# An antibody Fv against a Salinisphaera DUF3253 protein

Charged side chains lie among alanines, prolines and a cysteine on this patch of helices and loops. A binder has to cover those small, largely nonpolar groups while leaving the neighbouring charges either a partner or access to water. The target is a DUF3253 domain-containing protein from an unclassified Salinisphaera, possibly just one domain of it. All structures and binding outcomes here are predictions from a model; none is measured in an assay.

Target sequence: MSRLEDADPIIAAIRRLTGSRGPDRTCCPSEVARRVAADDWRSAMSAVRAAAVTLACRGEIDICRGGLTLDPEAPLRGPIRLRRRGC

Starting Fv: VH: QVQLVESGGGVVQPGRSLRLSCAASGFTVSDYQMHWVRQAPGKGLEWVAIIWLDESNKYYADSVKGRFTISRDNSKNTLHLQMNSLRAEDTAIYYCARLPIARGPRKIDSTKYVWGQGTTVTVSS VL: QSVLTQPPSVSEAPRQRVTISCSGSSSKTRNYTINWYQQFPGKAPKLLIYYNSNRASGVSDRFSGSKSGTSASLAISGLQSEDEAYYYCAAYDFSLDRAVFGGGTKLTVL

Structure prediction before any mutation:
Amino acid sequence: MSRLEDADPIIAAIRRLTGSRGPDRTCCPSEVARRVAADDWRSAMSAVRAAAVTLACRGEIDICRGGLTLDPEAPLRGPIRLRRRGC
Amino acid sequence: QVQLVESGGGVVQPGRSLRLSCAASGFTVSDYQMHWVRQAPGKGLEWVAIIWLDESNKYYADSVKGRFTISRDNSKNTLHLQMNSLRAEDTAIYYCARLPIARGPRKIDSTKYVWGQGTTVTVSS
Amino acid sequence: QSVLTQPPSVSEAPRQRVTISCSGSSSKTRNYTINWYQQFPGKAPKLLIYYNSNRASGVSDRFSGSKSGTSASLAISGLQSEDEAYYYCAAYDFSLDRAVFGGGTKLTVL
Repeated sequence: MSRLEDADPIIAAIRRLTGSRGPDRTCCPSEVARRVAADDWRSAMSAVRAAAVTLACRGEIDICRGGLTLDPEAPLRGPIRLRRRGC
Repeated sequence: QVQLVESGGGVVQPGRSLRLSCAASGFTVSDYQMHWVRQAPGKGLEWVAIIWLDESNKYYADSVKGRFTISRDNSKNTLHLQMNSLRAEDTAIYYCARLPIARGPRKIDSTKYVWGQGTTVTVSS
Repeated sequence: QSVLTQPPSVSEAPRQRVTISCSGSSSKTRNYTINWYQQFPGKAPKLLIYYNSNRASGVSDRFSGSKSGTSASLAISGLQSEDEAYYYCAAYDFSLDRAVFGGGTKLTVL
């Protein structure tokens, strides 16, 4: 078990939101940020994007722009969407 | 164009400290997970530490945990390794590197996964 | 006990094919994504194969990687003297939050 999941509310929020949407729908990072930081969500955006990279590298989610799956180890410039990786 | 250059190695006595630096050019270090890897004389590669995009997200090999700290300085675009309580077995060439770690069959721009030239640390009385 | 085990050395005649094995020590290594590095004496390692089977930019198609279950292989066909080097397999273990390297294999071209 990775210790990261137990301690990180942002990781947990991404997992819950992408899990509830399933592999056919996406969410944006701001939806995650609002769940963890409410009105202060903009200050959480960089942390949300960083957590998304970790989860995508682990193979749990895809990071997308339009219909294209992005390389999670390349810089994430511009708008992105998050999606649970299908089986 | 992507380059990593280590510095700060030297000869020190056991129990002393050293701080290694890794200057990056051609990319921004805070955009990527970054690693330190070492190689003792005549031995294989041994992973030392990773720092993720979230700077608090750091992990270490058991052999260095509690003694070494990985960090980065975004204003200087550098990666660092603070090495305290050095031991003879820490003697090695130390490399900073970008390593491909993601799961999944994807094509990537592999020109961005580079190693520095290394800096030598010798711990000797 | 290494998580990834490689033979210490392999050798083969020029123009022949050689394989270098990388064996995982437990069932969890079935989910590893294996990368391969080439290292010449006195030089830094260089990425050769990434994500099990993709050649890095500029790497000859004489090099190929594969993985089945807990075992991975690097194959080099048309062996040349400049292929003499150390070869390392590596993976990142997300359950332990660490990278692992195999012990390395010295390739000698006879």

Numbering runs sequentially along each chain, not by an antibody scheme. Binder residues are called heavy or light. Each variant is built from, and compared with, the incumbent: the best design so far.

## The heavy loops around target E73

Variant 1. Heavy A102 rests against target C57 and E73, its backbone hydrogen-bonding to E73; light R98 has no stable contact. After heavy A102->S and light R98->E, how well does the Fv bind?

Result: Probably much less well than before. The model cannot place it with confidence, and the effects of the added hydroxyl and the charge reversal cannot be separated.

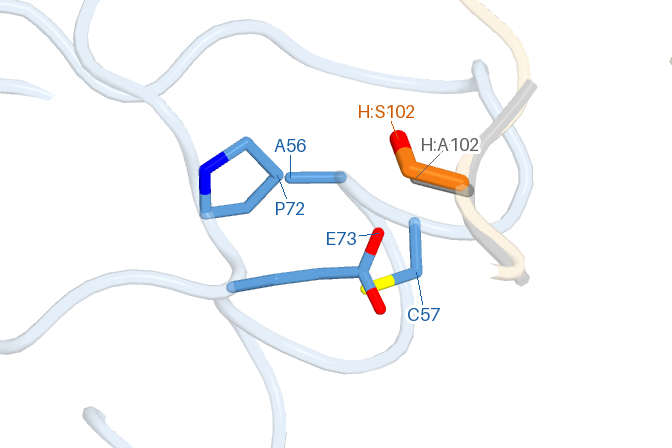
Heavy A102->S near target C57 and E73, with the old side chain gray, the new one orange and target residues blue. Here and below, any dashes link polar atoms that lie close in one sampled model; the description keeps to bonds found in a majority of the models.

Variant 2. Heavy Y32 lies against target E73, A74 and P75, while heavy D54 sits near the like-charged target D8. Do heavy Y32->W and D54->T improve binding?

Result: Yes, predicted binding goes up, and this becomes the incumbent. Heavy W32 covers the same residues with a larger ring, and heavy T54 grazes target A50. Broader packing, relief of charge repulsion, or both may be responsible.

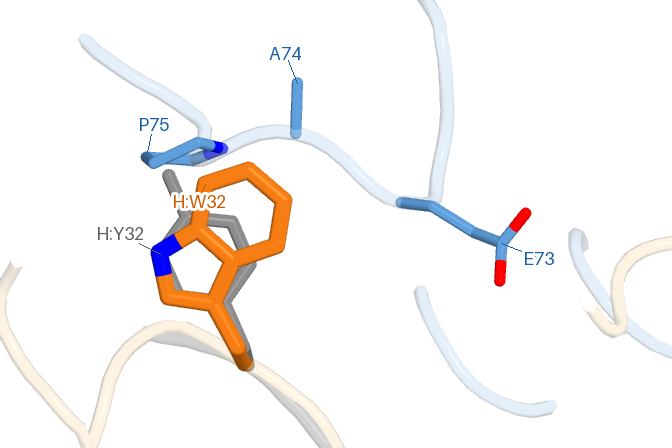
Heavy Y32->W beside target E73, A74 and P75.

Variant 3. Heavy A102 still meets target C57 and E73, heavy I108 brushes target D71, and heavy K112 has no lasting contact. How would heavy A102->M, I108->Y and K112->N change the interaction?

Result: They are predicted to weaken it greatly, leaving no reliable pose. Methionine may crowd the space alanine occupies, though either other mutation could contribute.

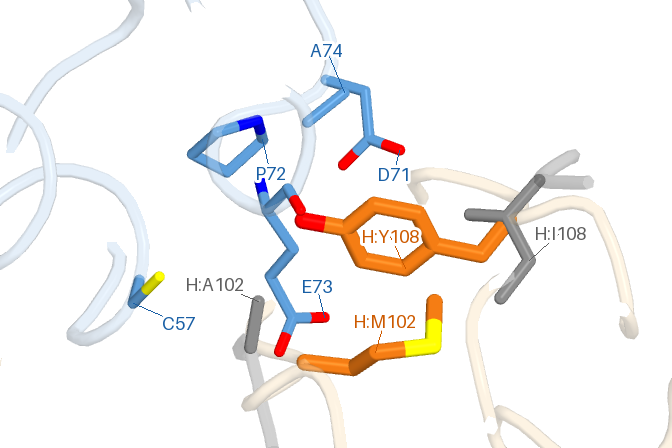
Heavy A102->M and I108->Y, overlaid on the earlier pose, near target C57, D71 and E73.

Variant 4. After heavy A102->S alone, at that same contact with target C57 and E73, how well does the Fv bind?

Result: Probably less well than before. Serine keeps the packing and the backbone hydrogen bond, so the contacts do not explain the decline. Perhaps, in this setting, its hydroxyl gives up water without gaining a partner.

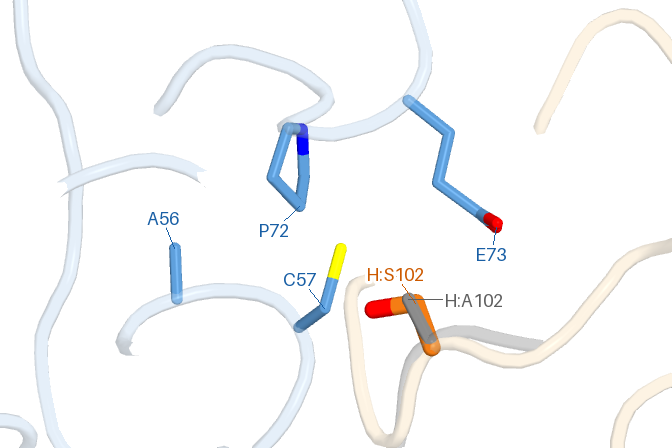
Heavy A102->S among target A56, C57, P72 and E73.

## The flanks in CDR-H1 and CDR-L3

Variant 5. Heavy D31 leans on target P75, and light S95 skims target M1 and S2. Do heavy D31->G and light S95->K improve binding?

Result: No, the Fv is predicted to bind worse. Heavy G31 only grazes target E73, A74 and P75, and light K95 just reaches target M1. Losing the side chain against the proline is one plausible cost.

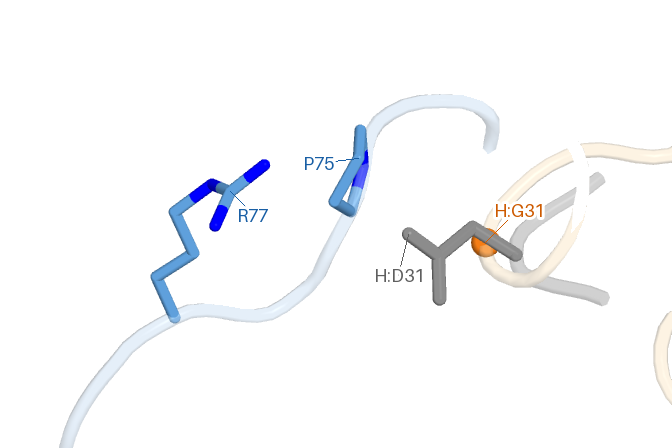
Heavy D31->G near target P75 and R77.

Variant 6. Light F94 covers target C57 and R58, with a backbone hydrogen bond to R58; light L96 has no regular partner. How would light F94->I and L96->K change the interaction?

Result: They would weaken it sharply, according to the model. Light I94 still meets target R58 but loses C57, and its backbone bonds to target R3 instead. Light K96 finds no partner, and heavy R103 stops packing against target R58. The flat aromatic ring may help organize this corner, although it is not tested alone.

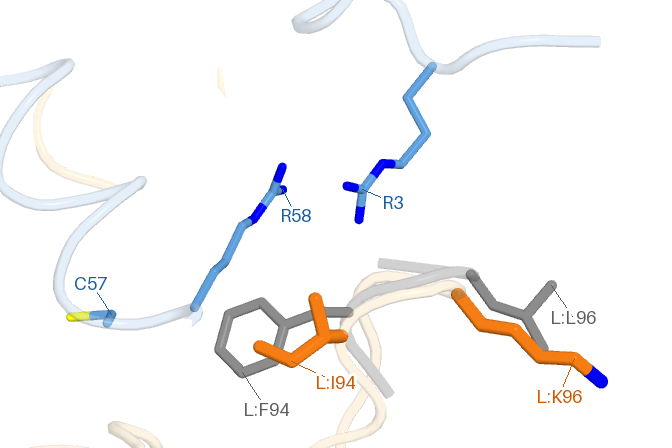
Light F94->I and L96->K with target R3, C57 and R58.

Variant 7. Heavy D31 contacts target P75, heavy Y59 brushes target L4, and heavy K112 makes no persistent contact. After heavy D31->E, Y59->L and K112->N, how well does the Fv bind?

Result: Probably far less well, with no dependable placement. Heavy K112->N also appears in variant 3, raising the unproven possibility that its positive charge helps near the target's acidic loop.

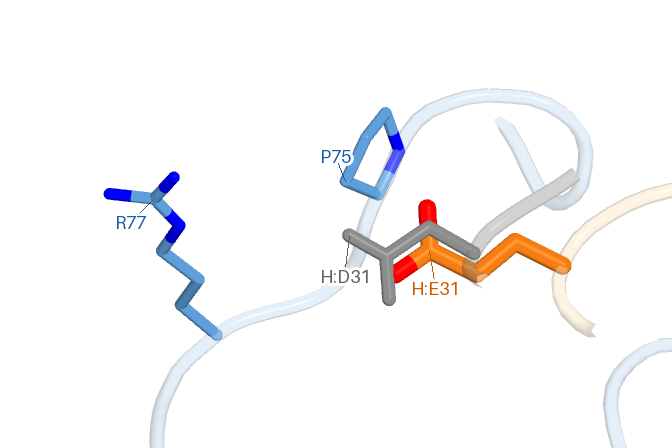
Heavy D31->E near target P75 and R77.

Variant 8. Heavy D31 sits on target P75, heavy T54 grazes target A50, and heavy A102 meets target C57 and E73. Do heavy D31->S, T54->V and A102->F improve binding?

Result: No, predicted binding falls steeply and the pose becomes uncertain. Like variant 3, this suggests little room at heavy 102, but both include other mutations.

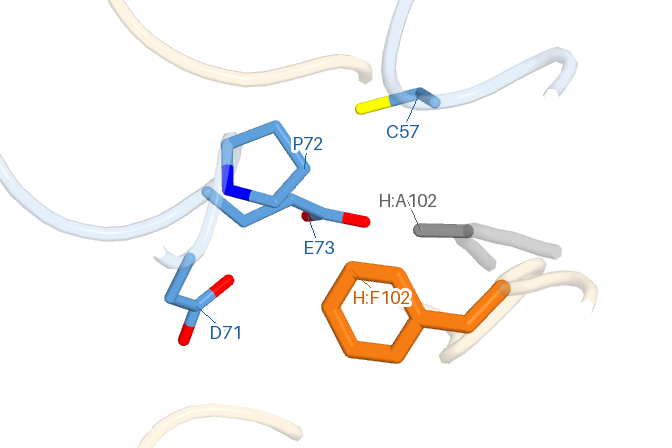
Heavy A102->F among target C57, D71, P72 and E73.

## The edges of the contact surface

Variant 9. Heavy L99 makes only a glancing contact with target E73. How would heavy L99->Y change the interaction?

Result: It is predicted to weaken it severely, with no convincing pose. So faint a contact does not account for that. Leucine may instead support the shape of CDR-H3 in a way the bulkier tyrosine cannot.

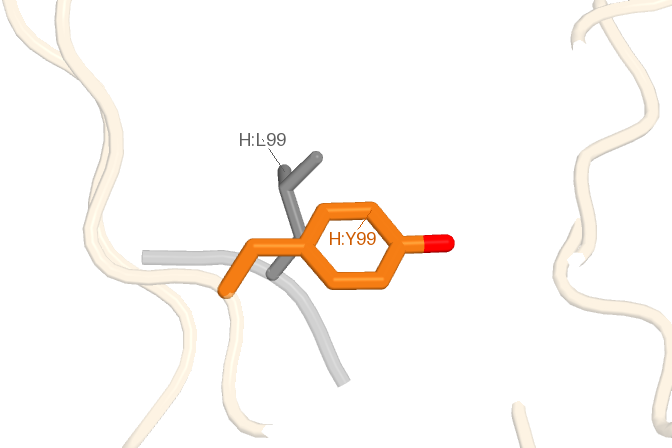
Heavy L99->Y overlaid on the earlier pose, with no target residue near enough to draw.

Variant 10. Heavy Y59 brushes target L4, and light S95 skims target M1 and S2. After heavy Y59->I and light S95->Y, how well does the Fv bind?

Result: Probably less well than before. Light Y95 settles against target M1, while heavy I59 has no stable contact. Packing on a chain end, which is often mobile, may be worth too little to offset removing the heavy tyrosine.

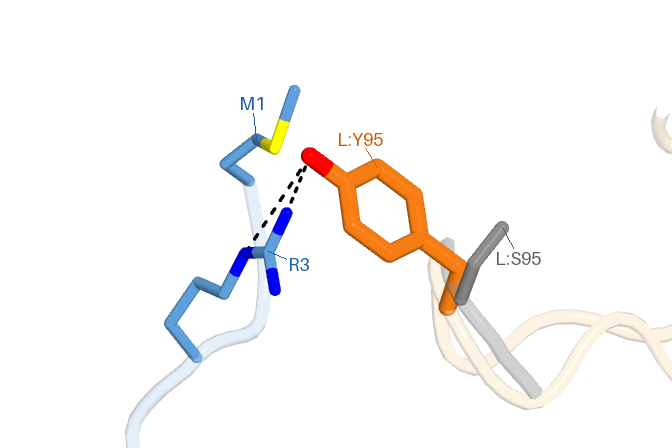
Light S95->Y near target M1 and R3.

Variant 11. Heavy N57 grazes target T54, heavy P100 grazes target E73, and heavy R106 has no consistent contact in this incumbent. Do heavy N57->E, P100->V and R106->K improve binding?

Result: No, the prediction is much worse, and the Fv has no trustworthy placement. Removing proline could loosen CDR-H3, or glutamate could be repelled by the target's acidic residues; neither idea is isolated.

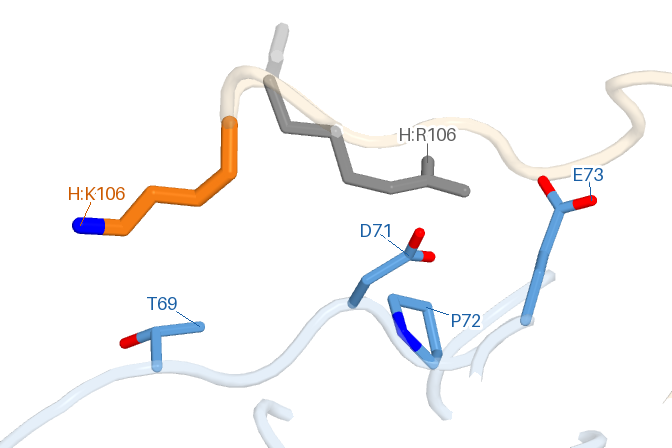
Heavy R106->K near target T69, D71, P72 and E73.

Variant 12. How would heavy D31->S alone, at the contact with target P75, change the interaction?

Result: It would weaken it, the model predicts. Serine hardly reaches the proline. As with glycine in variant 5, the shorter side chain probably covers too little, and it also drops a negative charge near target R77.

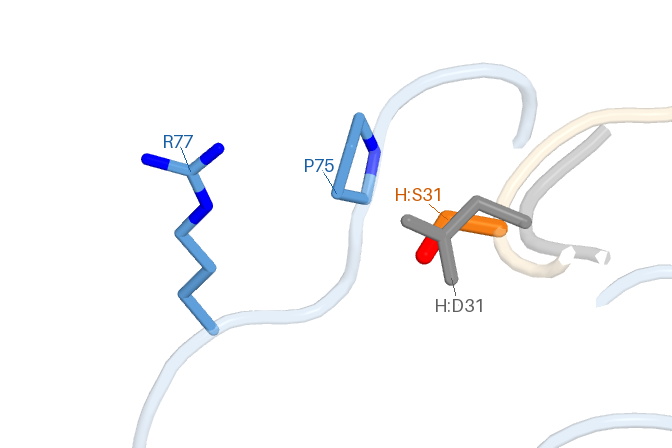
Heavy D31->S beside target P75 and R77.

## Facing the target's arginines and helices

Variant 13. Light F94 lies over target C57 and R58, and light D97 just touches R58. After light F94->P and D97->T, how well does the Fv bind?

Result: Probably much less well, and no clear pose emerges. Proline removes the aromatic ring and constrains the backbone, while threonine removes a charge complementary to the arginine. Either could matter.

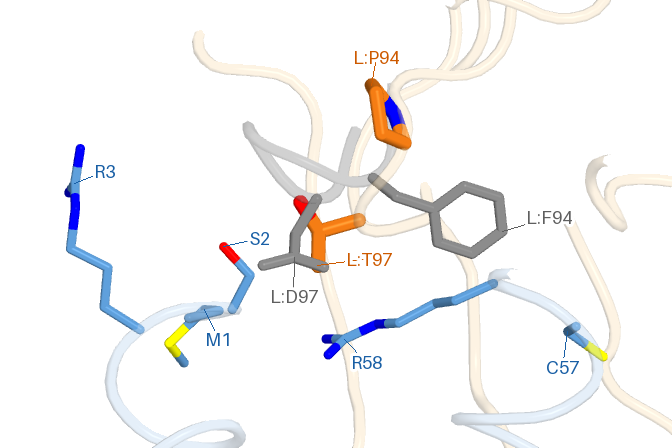
Light F94->P and D97->T near target R3, C57 and R58.

Variant 14. Heavy D31 rests on target P75, and light D97 grazes target R58. Do heavy D31->E and light D97->W improve binding?

Result: No, predicted binding goes down. Heavy E31 keeps target P75 and adds a salt bridge to target R77, while light W97 spreads over target S2, E5, T54 and R58. These added contacts do not explain the decline; covering polar groups with tryptophan and losing the aspartate might.

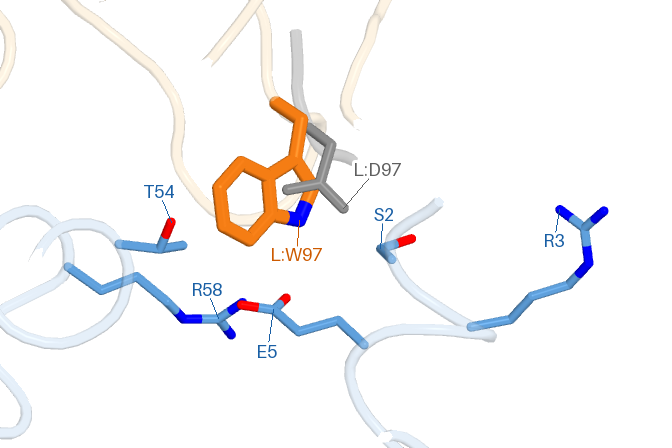
Light D97->W among target S2, E5, T54 and R58.

Variant 15. Heavy D31 touches target P75, heavy A102 meets target C57 and E73, and heavy G104 skims target R85. How would heavy D31->E, A102->S and G104->R change the interaction?

Result: They are predicted to strengthen it, and all three pass into the new incumbent. Heavy E31 bridges to target R77, heavy S102 now hydrogen-bonds to target E73 through its side chain, and heavy R104 packs against target R85 despite their like charges.

The surroundings adjust too. Heavy T54, P100 and R106 gain packing on target A50, E73 and D71, respectively, while heavy W32 loses its packing on target E73 and heavy Q33 and I101 lose their hydrogen bonds to it. Since heavy A102->S alone is unfavorable, the gain may depend on this rearrangement, and no single mutation can be credited.

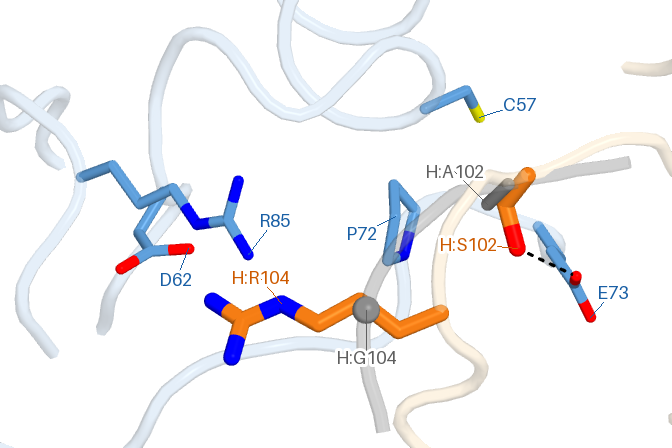
Heavy A102->S and G104->R with target C57, D62, E73 and R85.

Variant 16. Heavy P105 only brushes target E73. After heavy P105->L, how well does the Fv bind?

Result: Probably far less well than before. Leucine makes no lasting contact. At target E73, heavy S102 trades its side-chain hydrogen bond for a backbone one, heavy W32 and I101 regain their contacts, and heavy P100 loses its packing. Heavy T54 also stops packing on target A50. This partial reversal suggests that proline holds the loop in its new arrangement.

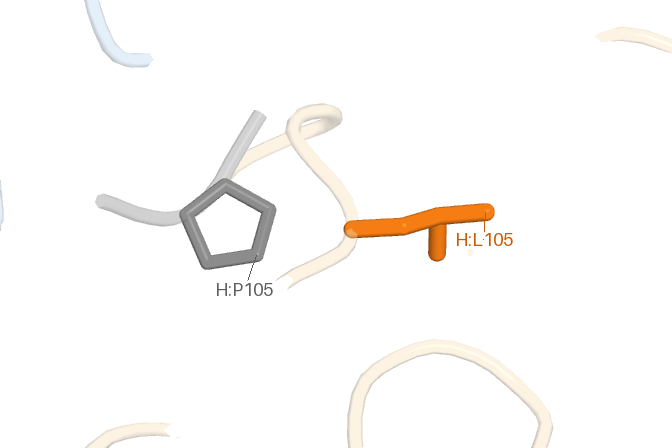
Heavy P105->L, the old binder overlaid on the new pose, with no target residue near enough to draw.

Variant 17. In this incumbent, light D97 forms a salt bridge with target R58. Does light D97->G improve binding?

Result: No, predicted binding drops sharply and the model cannot settle on a pose. Glycine removes the charge pair and may loosen the loop. Together with the threonine and tryptophan variants, this points to a preference for an acid here.

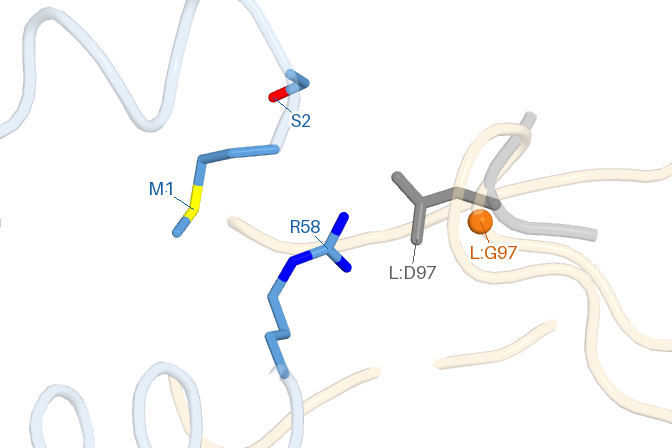
Light D97->G overlaid on the earlier pose, near target M1, S2 and R58.

Variant 18. Heavy N57 makes slight contact with target T54. How would heavy N57->H change the interaction?

Result: It is predicted to strengthen it, and this variant becomes the incumbent. Histidine packs against target E5, I11 and T54. Heavy T54 gains packing on target A51 and a hydrogen bond to target T54, and heavy S56 bonds to target D8, although heavy W32 loses target A74. A flat, polar ring probably suits this mixed surface and helps seat CDR-H2.

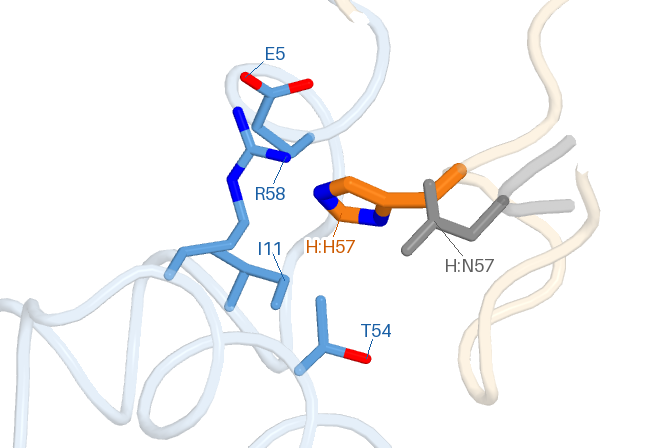
Heavy N57->H among target E5, I11, T54 and R58.

## What the target asks of a binder

Variant 18 is the best design overall, with a confidently modelled interface and far better predicted binding than the start. It carries heavy D31->E, Y32->W, D54->T, N57->H, A102->S and G104->R.

Final Fv: VH: QVQLVESGGGVVQPGRSLRLSCAASGFTVSEWQMHWVRQAPGKGLEWVAIIWLTESHKYYADSVKGRFTISRDNSKNTLHLQMNSLRAEDTAIYYCARLPISRRPRKIDSTKYVWGQGTTVTVSS VL: QSVLTQPPSVSEAPRQRVTISCSGSSSKTRNYTINWYQQFPGKAPKLLIYYNSNRASGVSDRFSGSKSGTSASLAISGLQSEDEAYYYCAAYDFSLDRAVFGGGTKLTVL

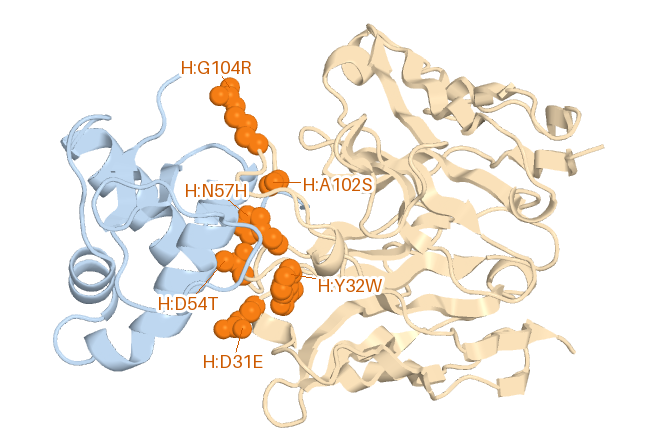
The final complex, with the target pale blue, the binder pale orange and side chains that differ from the start as orange spheres.

On the target's helices, the predictions favor nonpolar packing from heavy W52 and L53, edged by uncharged polar residues at heavy 54 and 56 and histidine at heavy 57. Target R58 is best served by aromatic light F94 and acidic light D97, with heavy R103 hydrogen-bonding to the nearby target backbone.

Along the target's loop, they favor heavy W32 against P75 and an acid at heavy 31 long enough to reach R77. Heavy 102 appears to need a small residue, with serine acceptable where its hydroxyl can bond to target E73. In the final model, light Y51 also bonds to target E73, heavy K112 pairs with target D71 and E73, and heavy R106 pairs with target D62.

The predictions argue against shortening heavy 31, removing the acid at light 97 and, less certainly, adding bulk at heavy 102. They also favor keeping heavy L99 and P105, which scarcely touch the target but probably shape the loop that does.